Client: The target is the P22_AR N-terminal domain from Pasteurellaceae: MKALKTEFLGKEITLVDNNGIAYVAMREIVEGIGLSWGSQSIKLHENSKKFNCFDIETVGADGKKRKMLCMPIKN

The starting minibinder is: MFRRFMRRVRRIFRKYRIPRELQRGWERLERRIERVYERAERGDDEALRKLERIEIIYYPLDALLEGMEEGDEDEEHVVRVLRRVPLAFLNAL

Backbone model:
């Protein structure tokens, strides 16, 4: 059970178990509350140490690798 | 936990001219979540599950609001975000 889907404001969001720690993909949360992903991803990356956020690589159903910027759900 | 989040929200209320009815909606949400915390402290399983759902989005949203508080944002954008965030918490409840 490496990735789960749950709902956020009518969007599916991805939860990921990374080494026993639960993370959430941030893009859908950012877009769900009306913020620009472009600008917010820059801010999150610039503050990645503060928020413990980083890219986690996953493999989609199509077999292609993708990186999702994720944040732990308990900090 | 949620009290620290609300302190940030109130700072945002002061930084921008946020409509009073929106502020009242946030205050109602705060009271509802505080009641959930109180029930969870007494071992209420339903309340504990509600807190688990809230925690999925709490820290991500706190981080995003911190960025908004520290930035120089358009007031219309701030109001729009502040209208949507309570819906996310209510949906989790």
């Amino acid at each position: 059970m490496k990735a789960l889907k749950t709902e956020f404001l009518g969007k599916e969001i991805t939860l990921v178990d990374n080494n026993g720690i639960a993370y959430v993909a941030m893009r859908e949360i950012v877009e769900g509350i009306g913020l620009s992903w472009g600008s917010q991803s820059i801010k999150l990356h610039e503050n990645s140490k503060k928020f413990n956020c980083f890219d986690i690589e996953t493999v989609g159903a199509d077999g292609k690798k993708r990186k999702m910027l994720c944040m732990p759900i308990k900090n | 936990m949620f009290r620290r989040f609300m302190r940030r929200v109130r700072r945002i209320f002061r930084k921008y001219r946020i409509p009073r009815e929106l502020q009242r909606g946030w205050e109602r949400l705060e009271r509802r979540i505080e009641r959930v915390y109180e029930r969870a402290e007494r071992g209420d399983d339903e309340a504990l599950r509600k807190l688990e759902r809230i925690e999925i989005i709490y820290y991500p949203l706190d981080a995003l609001l911190e960025g908004m508080e520290e930035g120089d944002e358009d007031e219309e954008h701030v109001v729009r975000v502040l209208r949507r965030v309570p819906l996310a918490f209510l949906n989790a409840l």

Where do they meet?

Consultant: Binder helices 3 and 4 cover a largely hydrophobic target surface that includes F8, V24, M26, I29, V30, I33, F51 and M71. Nearby, target K43 and K50 form salt bridges with binder glutamates. All structures and binding effects here are computed, not measured. Each design is compared with the incumbent, the best so far.

Client: Does E66->L, in helix 3, gain or lose affinity?

Consultant: It is predicted to lose affinity, so the starting design stays. E66 forms a salt bridge with target K50 and rests against target F51. Leucine only grazes them, apparently giving up a polar partner for the lysine without gaining hydrophobic contact.

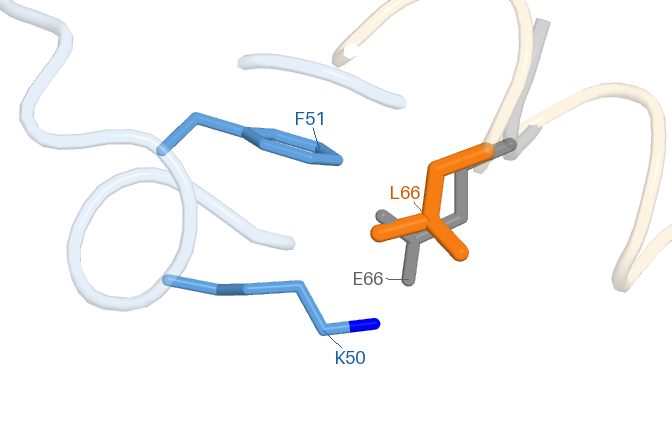
E66->L beside target K50 and F51, with the old side chain gray, the new one orange and target residues blue. Dashes in these pictures mark polar contacts in a single prediction; the text counts only contacts that most of the models share.

Client: What is the expected outcome of H77->T, in helix 4?

Consultant: Probably improved binding, and it becomes the incumbent. Histidine skims target G34, while threonine skims both G34 and L35. Binder R80 also settles against G34, so the smaller residue may help by letting its neighbors approach that loop.

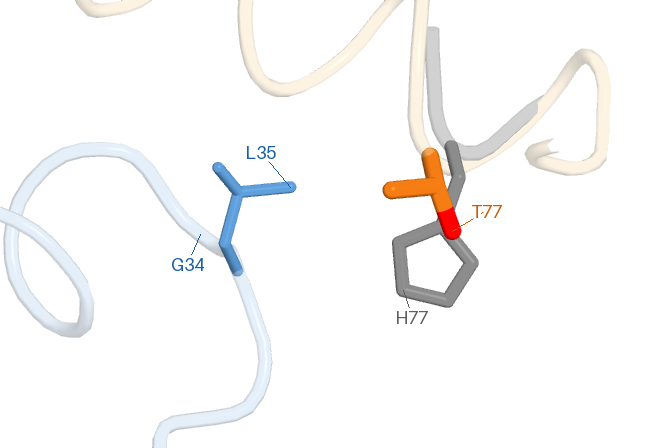
H77->T near target G34 and L35.

Client: Is L64->F bad news for binding?

Consultant: Yes, the predicted loss is large. In helix 3, L64 nestles among target M26, V30, I33 and L44. Phenylalanine also reaches L35 and Q40, but binder Y59 loses its hold on target F51 and P72. The ring seems too bulky, shifting the helix.

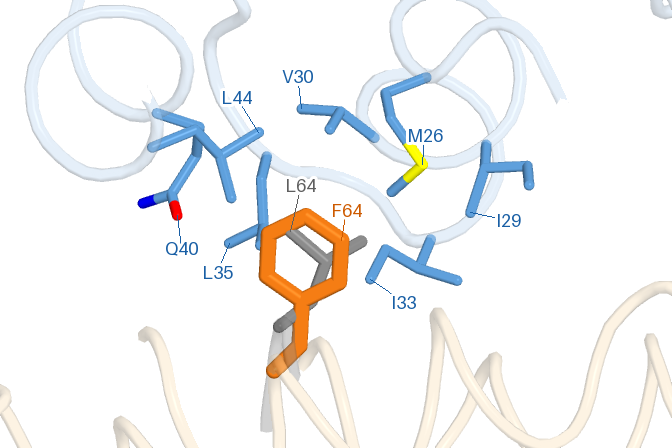
L64->F among target M26, V30, I33, L35, Q40 and L44.

Client: Does E66->Q raise or lower affinity?

Consultant: Neither; predicted affinity is conserved, and the incumbent stays. Glutamine loses the salt bridge to target K50 but still lies against F51. The charge therefore looks dispensable, and leucine's problem may be its shape or lack of polarity.

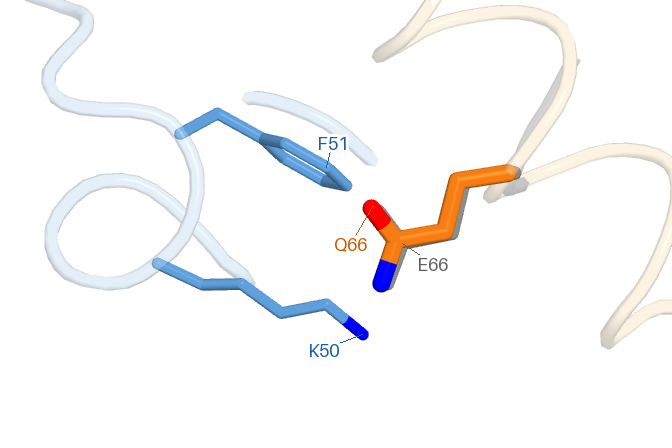
E66->Q beside target K50 and F51.

Client: What should I expect from L87->S, in helix 4?

Consultant: Probably unchanged binding, so it is not kept. Leucine and serine both just brush target L9, which suggests there is little hydrophobic contact to lose.

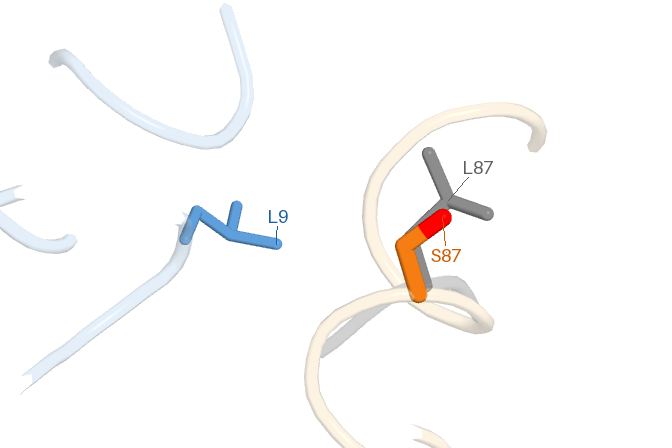
L87->S near target L9.

Client: Does P60->V hurt binding?

Consultant: Yes, badly, in the prediction. P60, in helix 3, fits against target V24, M26, I29 and M71. Valine loses M71, while binder I57 parts from target F8 and binder Y59 from target F51. Proline's compact ring and backbone constraint may set how this whole stretch sits.

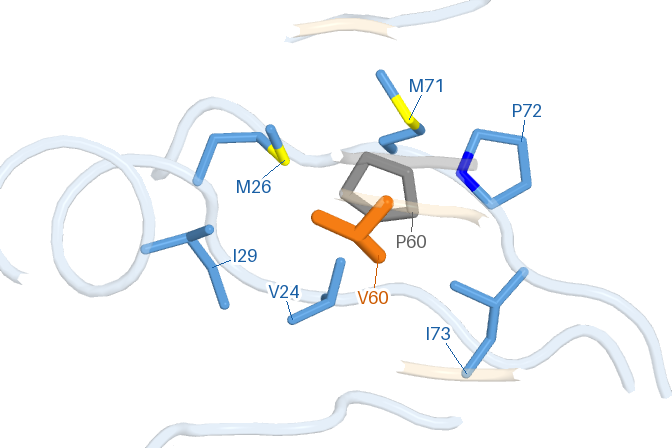
P60->V among target V24, M26, I29 and M71.

Client: Do E55->I and E73->D together gain or lose affinity?

Consultant: Neither, by prediction, and both are dropped. In helix 3, E55 grazes target I73 and K74, and isoleucine grazes only I73. In the binder's loop, the shorter aspartate loses E73's salt bridge to target K43. Neither original contact looks essential, though the effects could offset each other.

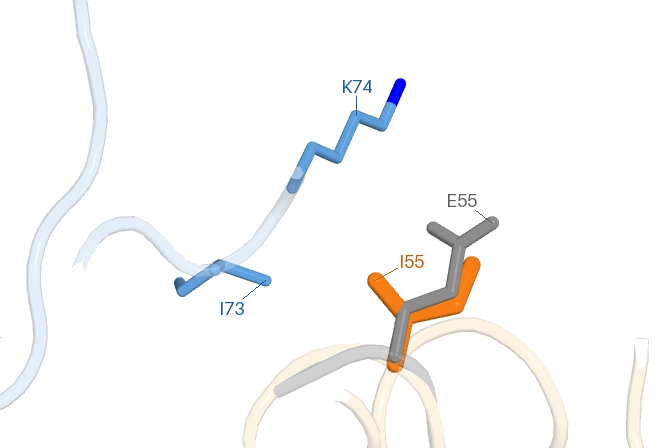
E55->I near target I73 and K74.

Client: What is the expected result of L87->I with A88->N?

Consultant: Probably diminished binding. Isoleucine loses the faint touch on target L9. A88, also in helix 4, sits against target F8 and L9, whereas asparagine keeps only L9; binder R80 also leaves target G34. A polar amide may suit that greasy spot poorly, but the edits are not separated.

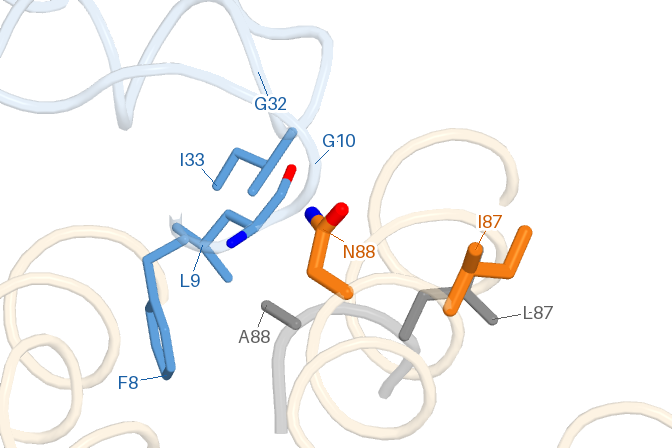
L87->I and A88->N near target F8, L9 and I33.

Client: Is R84->D bad news?

Consultant: Yes, binding is predicted to weaken. From helix 4, R84 lies against target I33 and hydrogen-bonds to the backbone of G32. Aspartate keeps I33 but cannot donate that bond. Binder Y59, E70 and R80 lose contacts too, so the cost may reflect a wider shift.

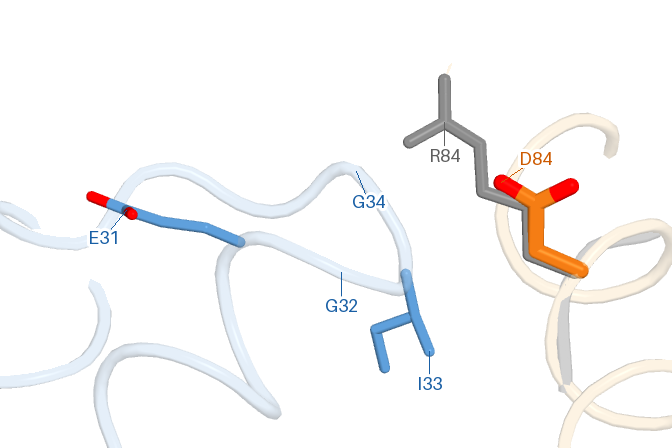
R84->D beside target E31, G32, I33 and G34.

Client: Does E70->Y, in helix 3, gain or lose affinity?

Consultant: Neither; modelled affinity holds, and the incumbent stays. The salt bridge to target K50 disappears and tyrosine finds no lasting partner. Binder E73 gains a hydrogen bond to target Q40, which might compensate.

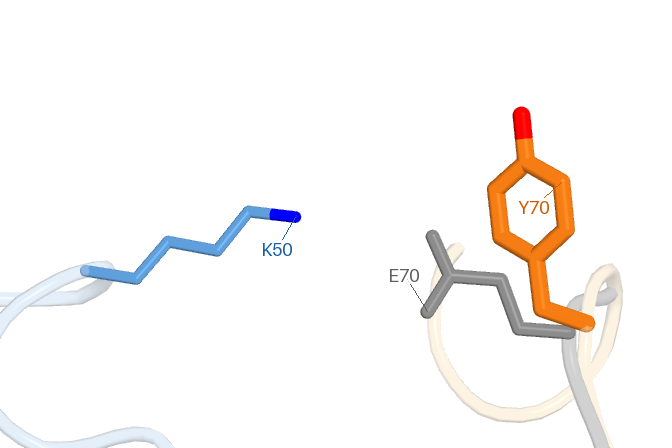
E70->Y near target K50.

Client: And the expected outcome of E70->D?

Consultant: Probably unchanged binding, so E70 remains. Aspartate keeps the charge but also loses target K50, while binder E55 moves against target K74. With both replacements tolerated, this salt bridge seems to contribute little.

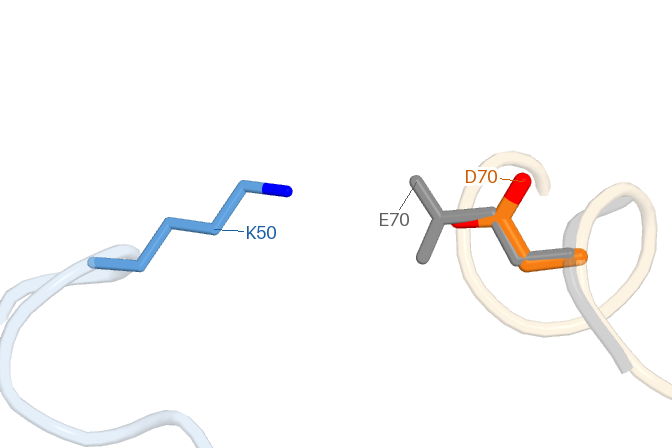
E70->D near target K50.

Client: Is V81->W harmful?

Consultant: Yes, a large loss is predicted. Valine in helix 4 touches target I33 and L35, and so does tryptophan. Although binder E73 gains a hydrogen bond to target Q40, binder L64 loses I33. The big ring plausibly props the surfaces apart.

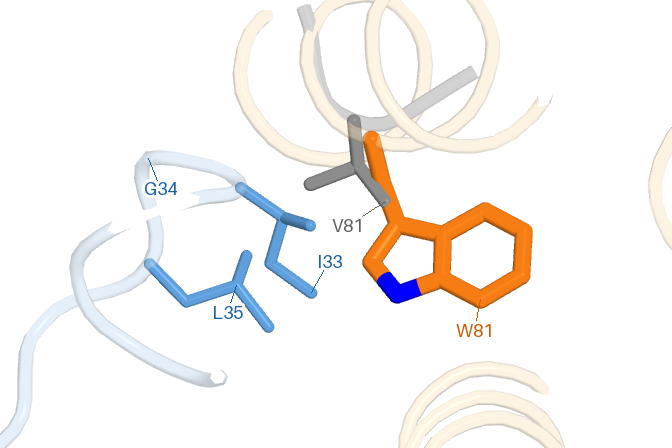
V81->W beside target I33, G34 and L35.

Client: Does G67->L, in helix 3, gain or lose affinity?

Consultant: It gains predicted affinity and becomes the incumbent. Glycine hardly reaches target K43, whereas leucine lies against K43, L44 and F51. It appears to fill vacant space with hydrophobic surface, and leucine also generally favors a helix more than glycine does.

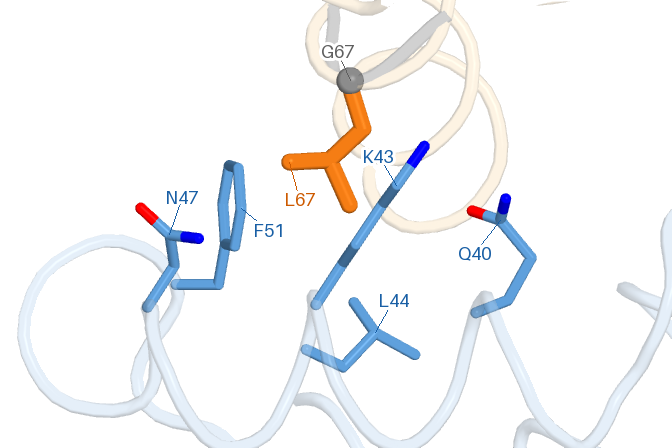
G67->L among target K43, L44, N47 and F51.

Client: What is expected of E55->D with P86->Q?

Consultant: Probably improved binding, and both are carried forward. Where E55 only skimmed target K74, D55 rests against it and forms a backbone-to-backbone hydrogen bond. Binder Y58 joins it at K74, and Y59 trades target F51 and M71 for I73 and K74. Neither residue at 86 has a steady target contact, though removing proline could relax helix 4. The credit belongs to the pair.

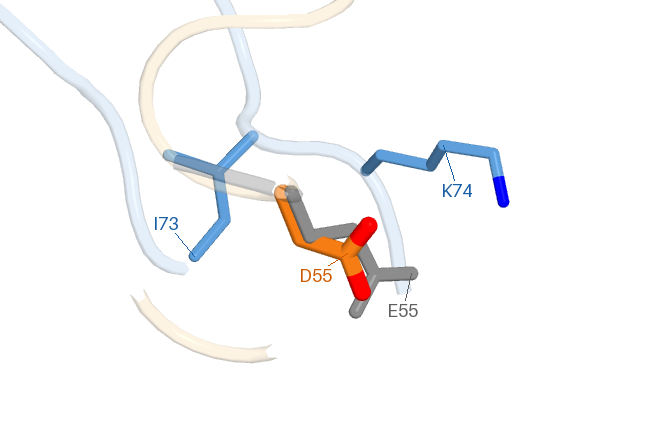
E55->D beside target I73 and K74.

Client: Is L67->M bad news?

Consultant: It is predicted to be neither good nor bad, so leucine stays. Methionine covers the same target K43, L44 and F51. Binder Y59 slips from target I73 and binder L64 from target L44, at no evident cost. A flexible hydrophobic chain seems to fill the space adequately.

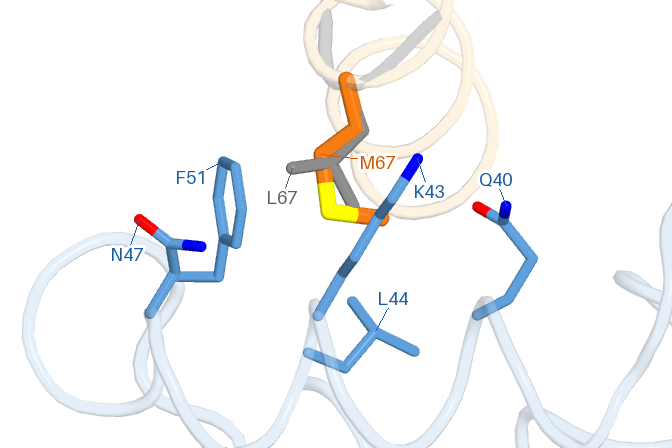
L67->M among target K43, L44, N47 and F51.

Client: Does E66->D gain or lose affinity?

Consultant: Neither; computed affinity is conserved, and E66 stays. Aspartate retains the bridge to target K50 and the contact with F51. The tolerated residues here are all polar and all keep F51, unlike leucine.

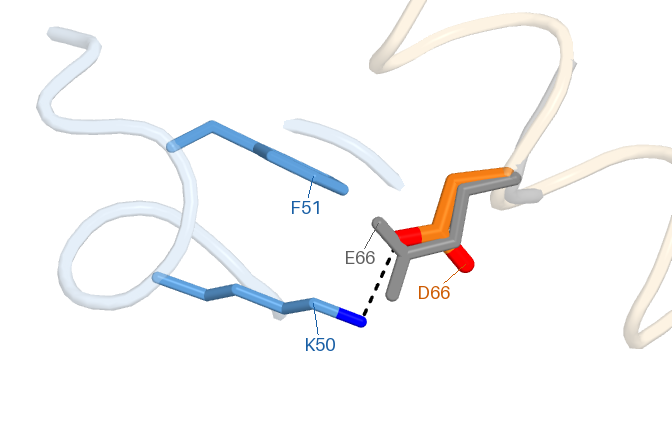
E66->D beside target K50 and F51.

Client: What is the expected outcome of L64->Y?

Consultant: Probably much weaker binding. Tyrosine keeps leucine's partners, adds target L35 and Q40, and hydrogen-bonds to the Q40 backbone. But binder D55 and Y58 lose their grip on target K74, and binder Y59 swings from target I73 toward F51, M71 and P72. As with phenylalanine, extra local contact seems to come at the expense of the overall fit.

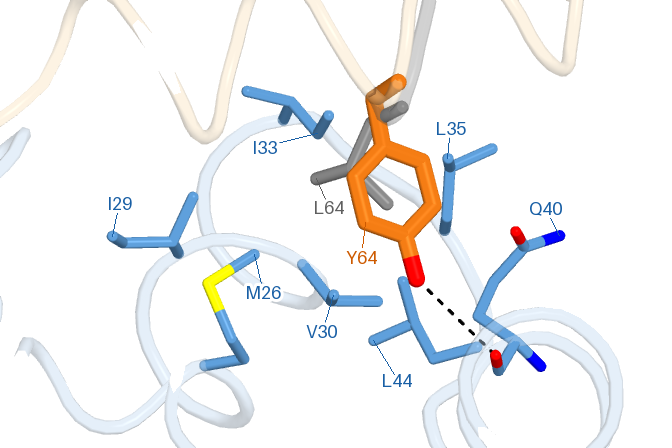
L64->Y among target M26, V30, I33, L35, Q40 and L44.

Client: Does L67->F hurt binding?

Consultant: It neither hurts nor helps in the prediction, and leucine stays. The ring meets the same target K43, L44 and F51. Binder L64 trades target L44 for Q40, and binder E66 leaves target F51. This position appears more accommodating than 64.

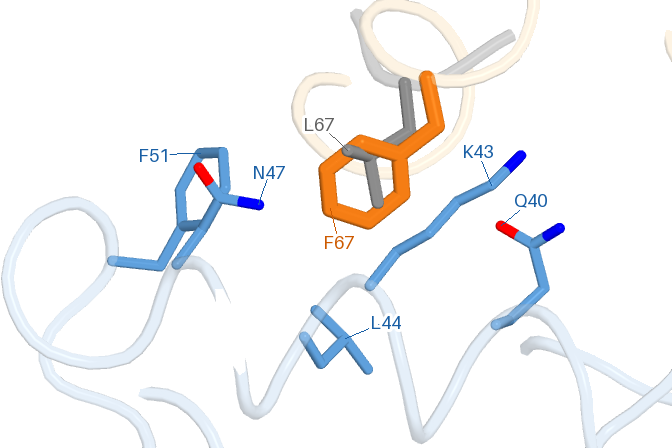
L67->F among target K43, L44, N47 and F51.

Client: Does R80->F, in helix 4, gain or lose affinity?

Consultant: Neither; predicted affinity is about the same, and it is not adopted. In this incumbent, R80 only brushes target I33 and G34. Phenylalanine lies against G34, and binder R84 reaches target L9, but these additions seem too peripheral to matter.

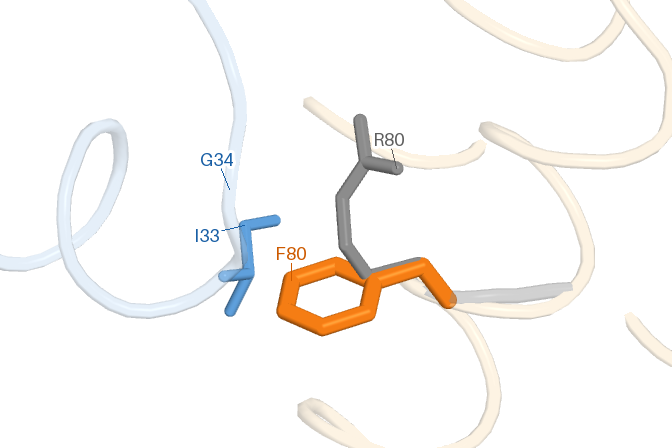
R80->F near target I33 and G34.

Client: Which design is best overall?

Consultant: The one carrying H77->T, G67->L, E55->D and P86->Q, which is predicted to bind far better than the start: MFRRFMRRVRRIFRKYRIPRELQRGWERLERRIERVYERAERGDDEALRKLERIDIIYYPLDALLELMEEGDEDEETVVRVLRRVQLAFLNAL

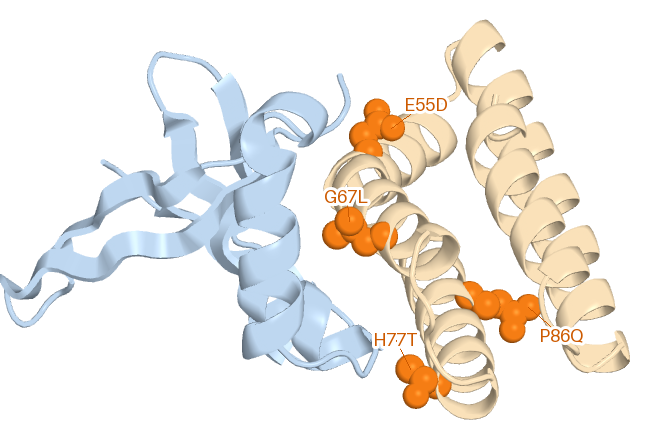
The final complex, with the target pale blue, the binder pale orange and side chains that differ from the start as orange spheres.

Client: So what does this target want from a binder?

Consultant: The predictions favor a closely fitted hydrophobic center. Binder P60 sits against target V24, M26, I29 and M71, binder L64 against M26, V30, I33 and L44, and binder V81 against I33 and L35. Binder position 67 does better with a sizable hydrophobic side chain than with glycine, and leucine, methionine or phenylalanine all serve to cover target K43, L44 and F51.

Around that center, they favor threonine over histidine at binder 77, arginine over aspartate at 84, and a polar residue at 66 that stays against target F51. D55 with Q86 is favored as a pair, with binder D55, Y58 and Y59 gathered at target K74. Keeping the small A88 beside target F8 and L9 is prudent, while the salt bridges look individually dispensable.

The predictions argue against aromatic rings at 64, tryptophan at 81, valine at 60 and leucine at 66. Added bulk is favored where it appears to fill a gap, and disfavored where the fit is already snug.